A nanobody against a type IV secretion system protein

The surface this nanobody covers on its target, a type IV secretion system protein, is a patch of loops and helix edges where charged side chains lie among glycines, prolines and small nonpolar residues. All structures and binding effects here are computed, not measured.

Target: MPAAVAGLLSVVAERGGACLVAGPRGAGKTTTLGALLWELPHEVRTILIEDTPELPAASLQSDGRDVQALRTASGDGPSVNATEALRTALRLGEGALAVGEVRGEEASVLYEAMRVGGGDGAVLGTIHGNGPNAVQERLVSDLGVPVQSFAVTDLVVTLAPPTSEHGRGIASIAEIVSHSDDVTFEMLYERNGSTATATGRLERGNSRLVESLAAPGESYAEVLDAIETRTEQFEESVAVKTRGNEPHTDEVQP

Starting nanobody: DVQLQESGGGSVQAGGSLTLSCTASGLRFLFYSQGWYRQAPGKERELIATITSPTSTKYKDSVQGRFIITRDNTGDNTKSTVTLQMNRLKPEDTAVYYCNTYRYRSKIQTWGQGTRVTVSS

A model of the two together, with the target as the first chain:
């Protein structure tokens, strides 16, 4: 993952943004979601909803974070169906909600709760789909999520599978922009060869996501500075590990 | 549900220092930033310092280098203390100082009652 992408995603996660990680099986969706969980504020409670325990709940808990995992009915051990798990998480209060995979009727409950139910929670999740248009089709057309509810999603991160021409990696990062009764996807990053490169939309001042992340009295440029600061921290951590082969914590990985 | 309580205001001579404190509760499970505003008599309230993480702070130019905002979330994670260290105070720093919390998702600001700072020449 390019450091600039990690910086962007870190600031989005830190400020409670709603992010979906999309791609086919084996693209690394769960690994990417797990990395995003480490970027959440340390004090924020996180509810993980998964059928197979792949997210790093134990490591996050060992770091002193308030993390609770709920298993769905298709997994082993104590479990509930995905809709019941979501309703339970919402009753536990505001915080972060991480859904291992969004695939069924729980999608409507999730999006309705995001739109009307609190405003102070963040949602991270994975979903099958090759790009943001496929994600919209699955959520809106197949699962019945209203377009206005889907529009609360801040980012769709699309991963390329290992079998793609340039291997596993970020294929694109799109923000969602509402226009009248529809949404469009504006790319912040697109794959050029083996790596994702900036489209220029962030730098030109055109990102609606960056505008929405700004606090009162914070300019667009100051949000970009926050992203750049995180980018530099990721670059510094990689450089130290490459040169020194020194011990490190799990919080250093993106 | 977020509650803010300021303290530390008072009178000081020019060149002196004061430390303002703001205890915030109800922030656990929220995505937020915290800051200090001030309002001089007859003027509009202005943002002077913000903090979003221990390494992410911003200052208005008029206080840059003199004021230091810090945040301490140690102990019970249901409380946060934000401190504004004010050094080399000038008469134009005389104002009521307000603690502020901004919740990113709901876009709700919460304000403290304010603490008065008077800087005499």
């Amino acid at each position: 993952m390019p450091a600039a992408v990690a910086g962007l995603l870190s600031v989005v996660a830190e400020r409670g943004g709603a992010c979906l990680v999309a791609g086919p099986r084996g693209a690394g969706k769960t690994t990417t979601l797990g990395a995003l969980l480490w970027e959440l504020p340390h004090e924020v409670r996180t509810i993980l909803i998964e059928d197979t325990p792949e997210l790093p709940a134990a490591s996050l808990q060992s770091d002193g974070r308030d993390v609770q995992a709920l298993r769905t009915a298709s997994g082993d051990g104590p479990s509930v169906n995905a809709t019941e798990a979501l309703r339970t998480a919402l009753r536990l209060g505001e915080g972060a909600l991480a859904v291992g995979e969004v695939r069924g009727e729980e999608a409507s409950v999730l999006y309705e709760a995001m739109r009307v139910g609190g405003g102070d929670g963040a949602v991270l999740g994975t979903i099958h789909g090759n790009g943001p248009n496929a994600v919209q089709e699955r959520l809106v057309s197949d699962l019945g999520v209203p377009v206005q509810s889907f529009a609360v999603t801040d980012l769709v991160v699309t991963l390329a599978p290992p079998t793609s021409e340039h291997g596993r990696g970020i294929a694109s990062i799109a923000e969602i922009v509402s226009h009248s009764d529809d949404v469009t996807f504006e790319m912040l990053y697109e794959r050029n060869g083996s790596t994702a490169t900036a489209t220029g939309r962030l730098e030109r001042g055109n990102s609606r996501l960056v505008e929405s992340l700004a606090a009162p009295g914070e300019s667009y440029a100051e949000v970009l500075d926050a992203i750049e600061t995180r980018t530099e921290q990721f670059e510094e951590s990689v450089a130290v590990k490459t040169r020194g082969n020194e011990p490190h914590t799990d919080e250093v990985q993106p | 549900d977020v509650q803010l309580q300021e303290s530390g205001g008072g009178s000081v001579q020019a060149g002196g220092s004061l430390t303002l404190s703001c205890t915030a509760s109800g922030l656990r499970f929220l995505f937020y930033s915290q800051g200090w505003y001030r309002q001089a008599p007859g003027k509009e309230r202005e943002l002077i310092a913000t903090i979003t993480s221990p390494t992410s702070t911003k200052y208005k130019d008029s206080v840059q280098g003199r004021f230091i905002i810090t945040r301490d979330n140690t102990g019970d994670n249901t409380k946060s203390t934000v401190t504004l260290q004010m050094n080399r105070l000038k008469p134009e720093d005389t104002a009521v100082y307000y603690c502020n919390t901004y919740r990113y998702r709901s876009k709700i600001q919460t304000w403290g009652q304010g603490t008065r700072v008077t800087v005499s020449s």

Numbering runs sequentially along each chain, without an antibody scheme. Every substitution is in the binder, and the starting design is the first running best.

1. Does R28->N/F29->A/L30->F/Y104->F lose or gain affinity? Neither, by prediction, so the running best stands. In CDR1, N28 trades a salt bridge with target D66 for contact with target E94, and A29 gives up target R45 and G95. Binder F30 settles against target P41, E43 and V44, while F104 in CDR3 adds target L213 and A215. Gains and losses may cancel.

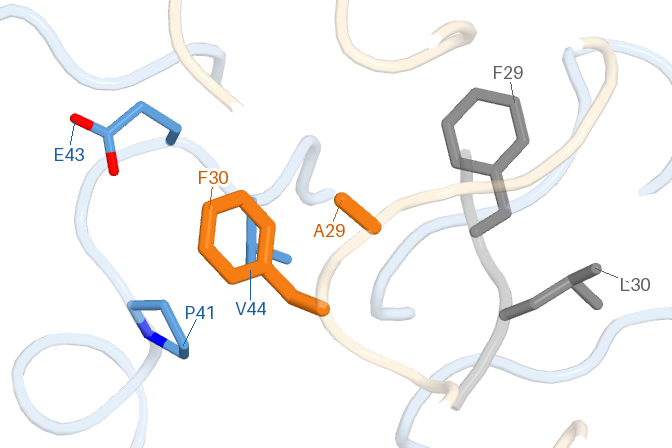
L30->F and F29->A near target P41, E43 and V44, with the old binder laid onto the new pose, old side chains gray, new ones orange and target residues blue. Here and below, any dashes link polar atoms that lie close in one sampled model; the text counts only contacts that most of the models share.

2. True or false: R28->I/F29->A/F31->R/Y32->Q makes a weaker binder. True, predicted binding weakens, and the mutant is dropped. Binder F31 nestled among target E14, G16, P41, V44 and their neighbors, whereas arginine retains only V44. The other three positions lose steady contact altogether. CDR1 probably loses too much of its hold, though no single substitution can be blamed.

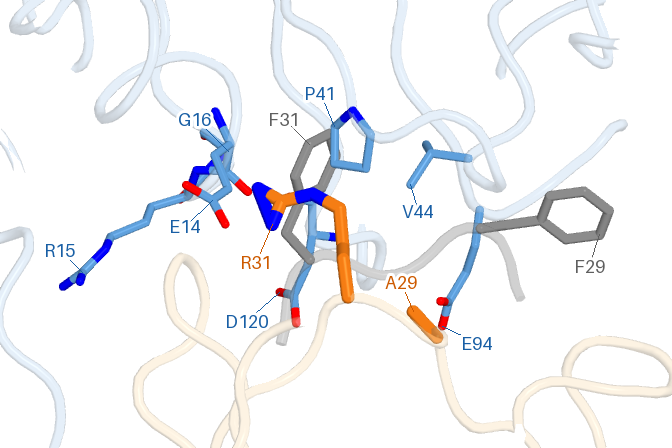
F31->R and F29->A with target E14, R15, G16, P41, V44, E94 and D120.

3. Does F29->Y/F31->Y/Y104->K/K107->R affect binding? It seems to: predicted binding falls sharply, and the running best stays. The mutant has no reliable placement, so contacts cannot explain the loss. One possibility is that binder K104 is repelled by target R15, against which the tyrosine rested.

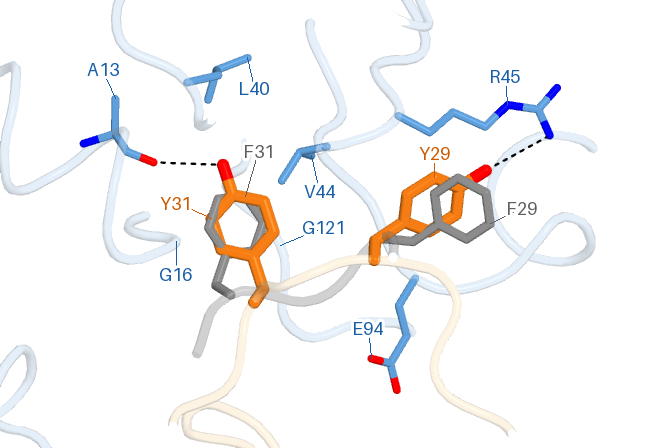
F31->Y and F29->Y with target A13, G16, L40, V44, R45, E94 and G121.

4. Does R28->N/F29->P/S53->T/S106->T render the binder less effective? No, it is predicted to be about equally effective and is not kept. The binder shifts, with N28 hydrogen bonding to the backbone of target E94 and T53 to target R15. Offsetting this, perhaps, binder P29 has no steady partner and T106 loses serine's hydrogen bonds to target G119 and D120.

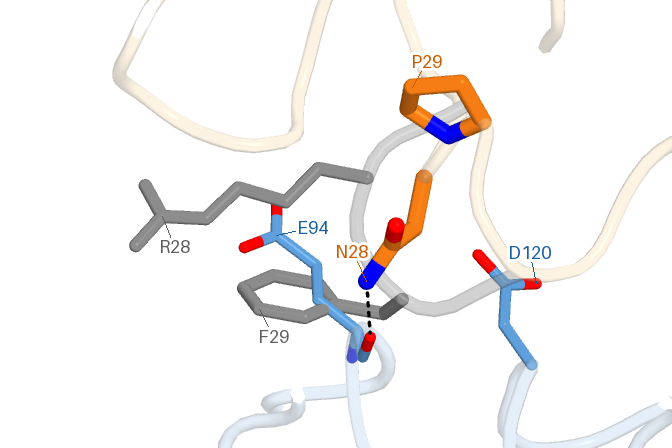
F29->P and R28->N with target E94 and D120, the old binder laid onto the new pose.

5. Does affinity rise or fall with L27->M/R28->N/L30->F/T52->I? It is predicted to rise, making this the running best. In a shifted pose, binder M27 reaches target D120, N28 hydrogen bonds with target E94 and D120, and F30 lies against target E14, P41 and V44. In CDR2, I52 covers target A215 and E218, where threonine merely grazed target E14. Added nonpolar contact may help, but N28 and F30 also appeared in the first mutant without a net gain.

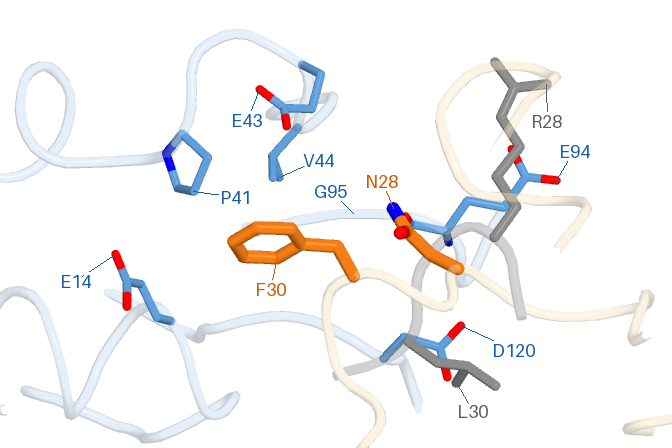
L30->F and R28->N with target E14, P41, E43, V44, E94, G95 and D120, the old binder laid onto the new pose.

6. True or false: S56->R weakens binding. False, the prediction is stronger binding, and R56 is carried forward. Serine at this CDR2 position had no steady contact. Arginine reaches a target helix, forming a salt bridge with D225 and resting on A226. Its length and positive charge apparently outweigh the cost of approaching target R15, which is also positive.

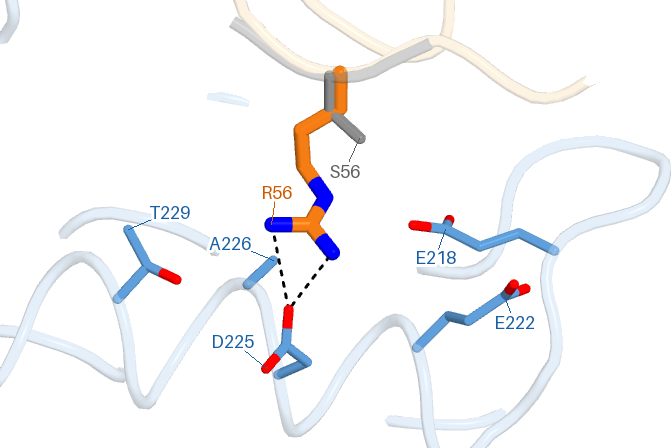
S56->R with target E218, E222, D225, A226 and T229.

7. Does R56->W change how well the binder binds? It seems to: modelled binding is far weaker, so arginine stays. Tryptophan still touches target D225 but cannot form the salt bridge, and contact with target A226 disappears. With serine also inferior, the site appears to favor a long, flexible cation over mere bulk.

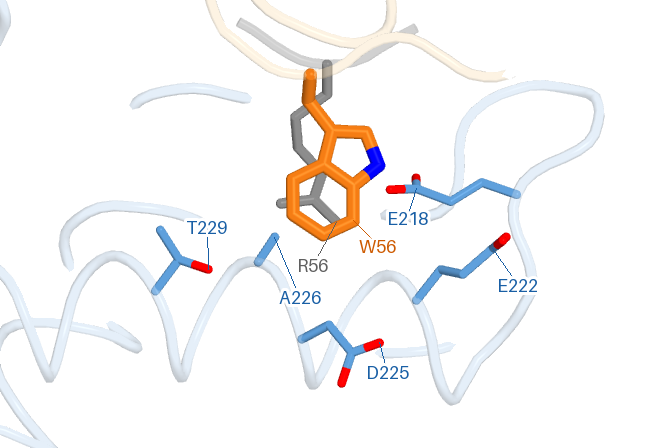
R56->W with target E218, E222, D225, A226 and T229.

8. Is the binder less effective with F31->Y? No, it is expected to perform about equally, and phenylalanine stays. Tyrosine preserves the ring's contacts with target E14, V44, G95, D120 and G121 and adds target G16. The hydroxyl seems to fit without earning anything, which suggests this substitution was not the main trouble in the third mutant, although the background differs.

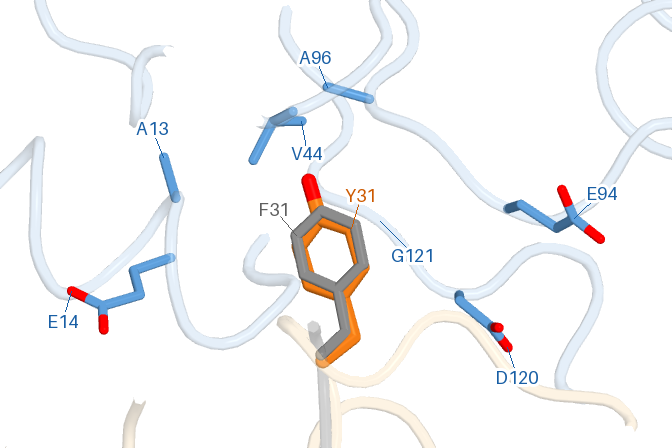
F31->Y with target A13, E14, V44, E94, A96, D120 and G121.

9. Does F30->I/S33->W/T50->V/Y102->S gain or lose affinity? It loses predicted affinity and is set aside. Binder I30 keeps target P41 and V44 but misses E14 and E43. Binder S102 only brushes target P216, where tyrosine covered A215 and P216, and V50 remains marginal. Although binder W33 spreads over target L213 to P216, that may not repay the loss of two rings elsewhere.

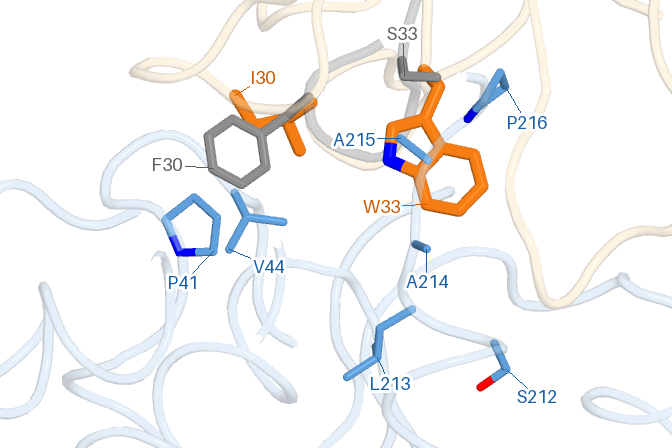
F30->I and S33->W with target P41, V44 and S212 to P216.

10. True or false: F31->P/Y102->G/R105->F/K107->F makes a weaker binder. True, much weaker by prediction, and the running best holds. No dependable pose emerges, so the cause is uncertain. The substitutions remove the rings at binder positions 31 and 102, along with the side chains of R105 and K107, which hydrogen bonded to the target backbone at G16, G121 and S212.

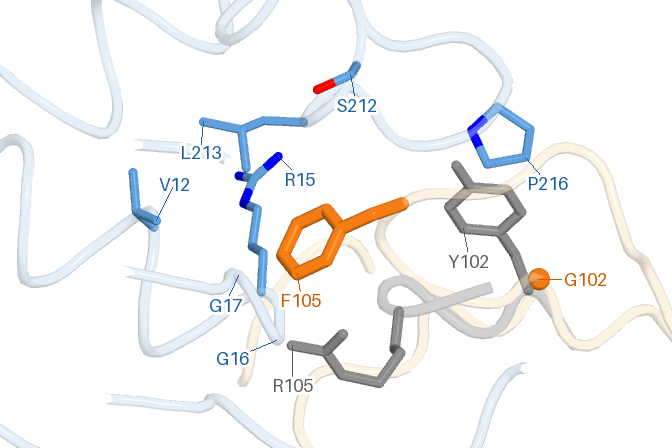
R105->F and Y102->G with target V12, R15, G16, G17, S212, L213 and P216, the mutant laid onto the earlier design's pose.

11. Does Y32->H/S53->T/T55->D/Y104->F affect binding? It seems to: predicted binding improves, and this becomes the running best. Binder D55 forms a new salt bridge with target R230, despite lying near the like-charged target E14, and T53 rests more fully on E14. Binder F104 keeps tyrosine's contacts with target R15 and A215, while H32 loses the hydrogen bond to target D120. The salt bridge is a plausible cause, but is never tested alone.

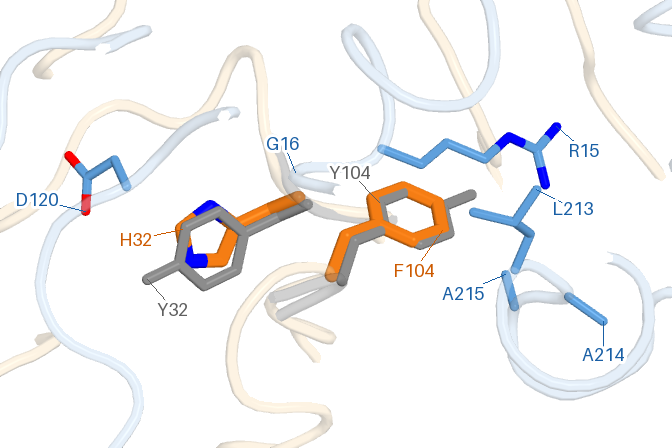
Y104->F and Y32->H with target R15, G16, D120, L213, A214 and A215.

12. Does F31->H/I52->F/Y102->W/R103->A render the binder less effective? Yes, according to the prediction, so it is not kept. Binder A103 forfeits arginine's salt bridge with target D120 and hydrogen bonds to the backbone of target G117 and G119. Binder H31 gains hydrogen bonds to target E14 and G16 but leaves V44 and G95, and F52 and W102 find no new partners. Binder N28 also loses its contacts, so a looser grip around target D120 may be responsible.

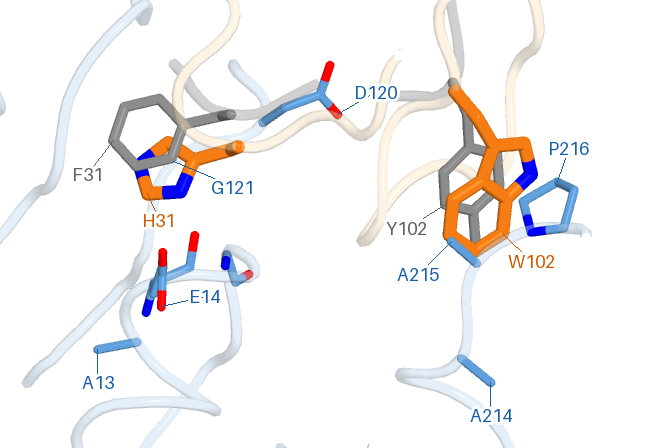
F31->H and Y102->W with target A13, E14, G16, D120, G121, A214, A215 and P216.

13. Does affinity rise or fall with F30->Y/S33->T/F104->S/R105->E? It is predicted to fall steeply, and the running best is unchanged. Without a trustworthy pose, explanations are guesses. Binder S104 removes the ring lying against target R15 and A215, and E105 puts a negative charge where arginine donated hydrogen bonds to the backbone of target G16 and G121.

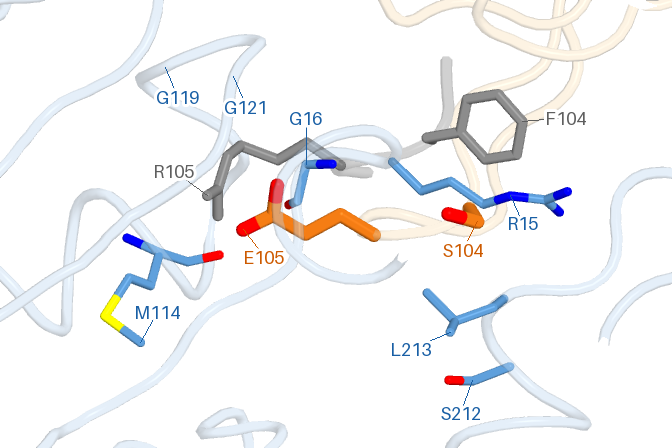
R105->E and F104->S with target R15, G16, M114, G119, G121, S212 and L213.

14. True or false: F30->Y weakens binding. False, predicted binding barely shifts, and phenylalanine stays. The ring still covers target E14, P41, E43 and V44, and a new hydrogen bond to E14 brings no clear benefit, perhaps because it only replaces bonds to water. The previous mutant's loss therefore probably involves its other substitutions.

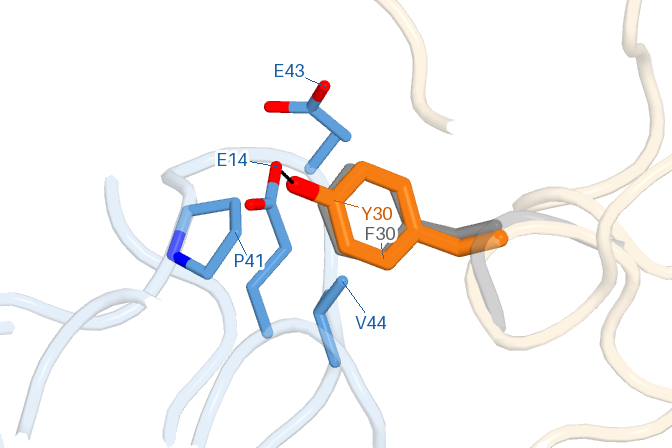
F30->Y with target E14, P41, E43 and V44.

The overall best is the eleventh mutant, which carries the substitutions of mutants 5, 6 and 11. It is predicted to bind far better than the start, with a confidently modelled interface.

Final nanobody: DVQLQESGGGSVQAGGSLTLSCTASGMNFFFHSQGWYRQAPGKERELIATIITPDRTKYKDSVQGRFIITRDNTGDNTKSTVTLQMNRLKPEDTAVYYCNTYRFRSKIQTWGQGTRVTVSS

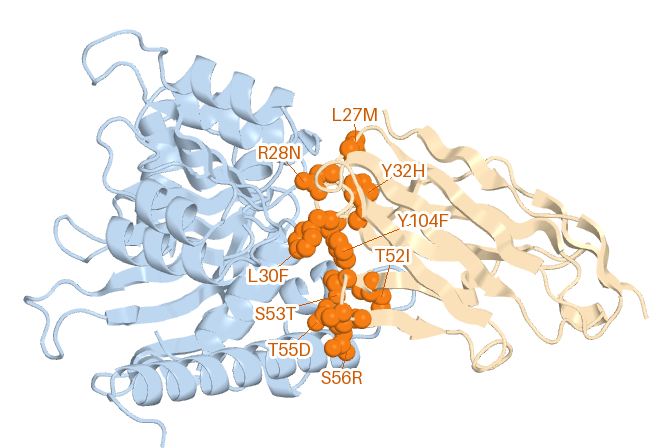
The final complex, with the target pale blue, the binder pale orange and side chains that differ from the start as orange spheres.

The predictions favor aromatic rings, phenylalanine or tyrosine, at binder positions 30 and 31, over the target patch around E14, P41 and V44. The clearest single preference is arginine at binder 56, facing target D225. Evidence from grouped substitutions supports binder I52, Y102 and F104 around target A215, D55 opposite target R230, and N28 and R103 at target D120, with R105 and K107 donating hydrogen bonds to the target backbone. They argue against tryptophan at binder 56 and, less directly, against replacing the interface rings with small or charged residues or stripping CDR3 of its positive side chains.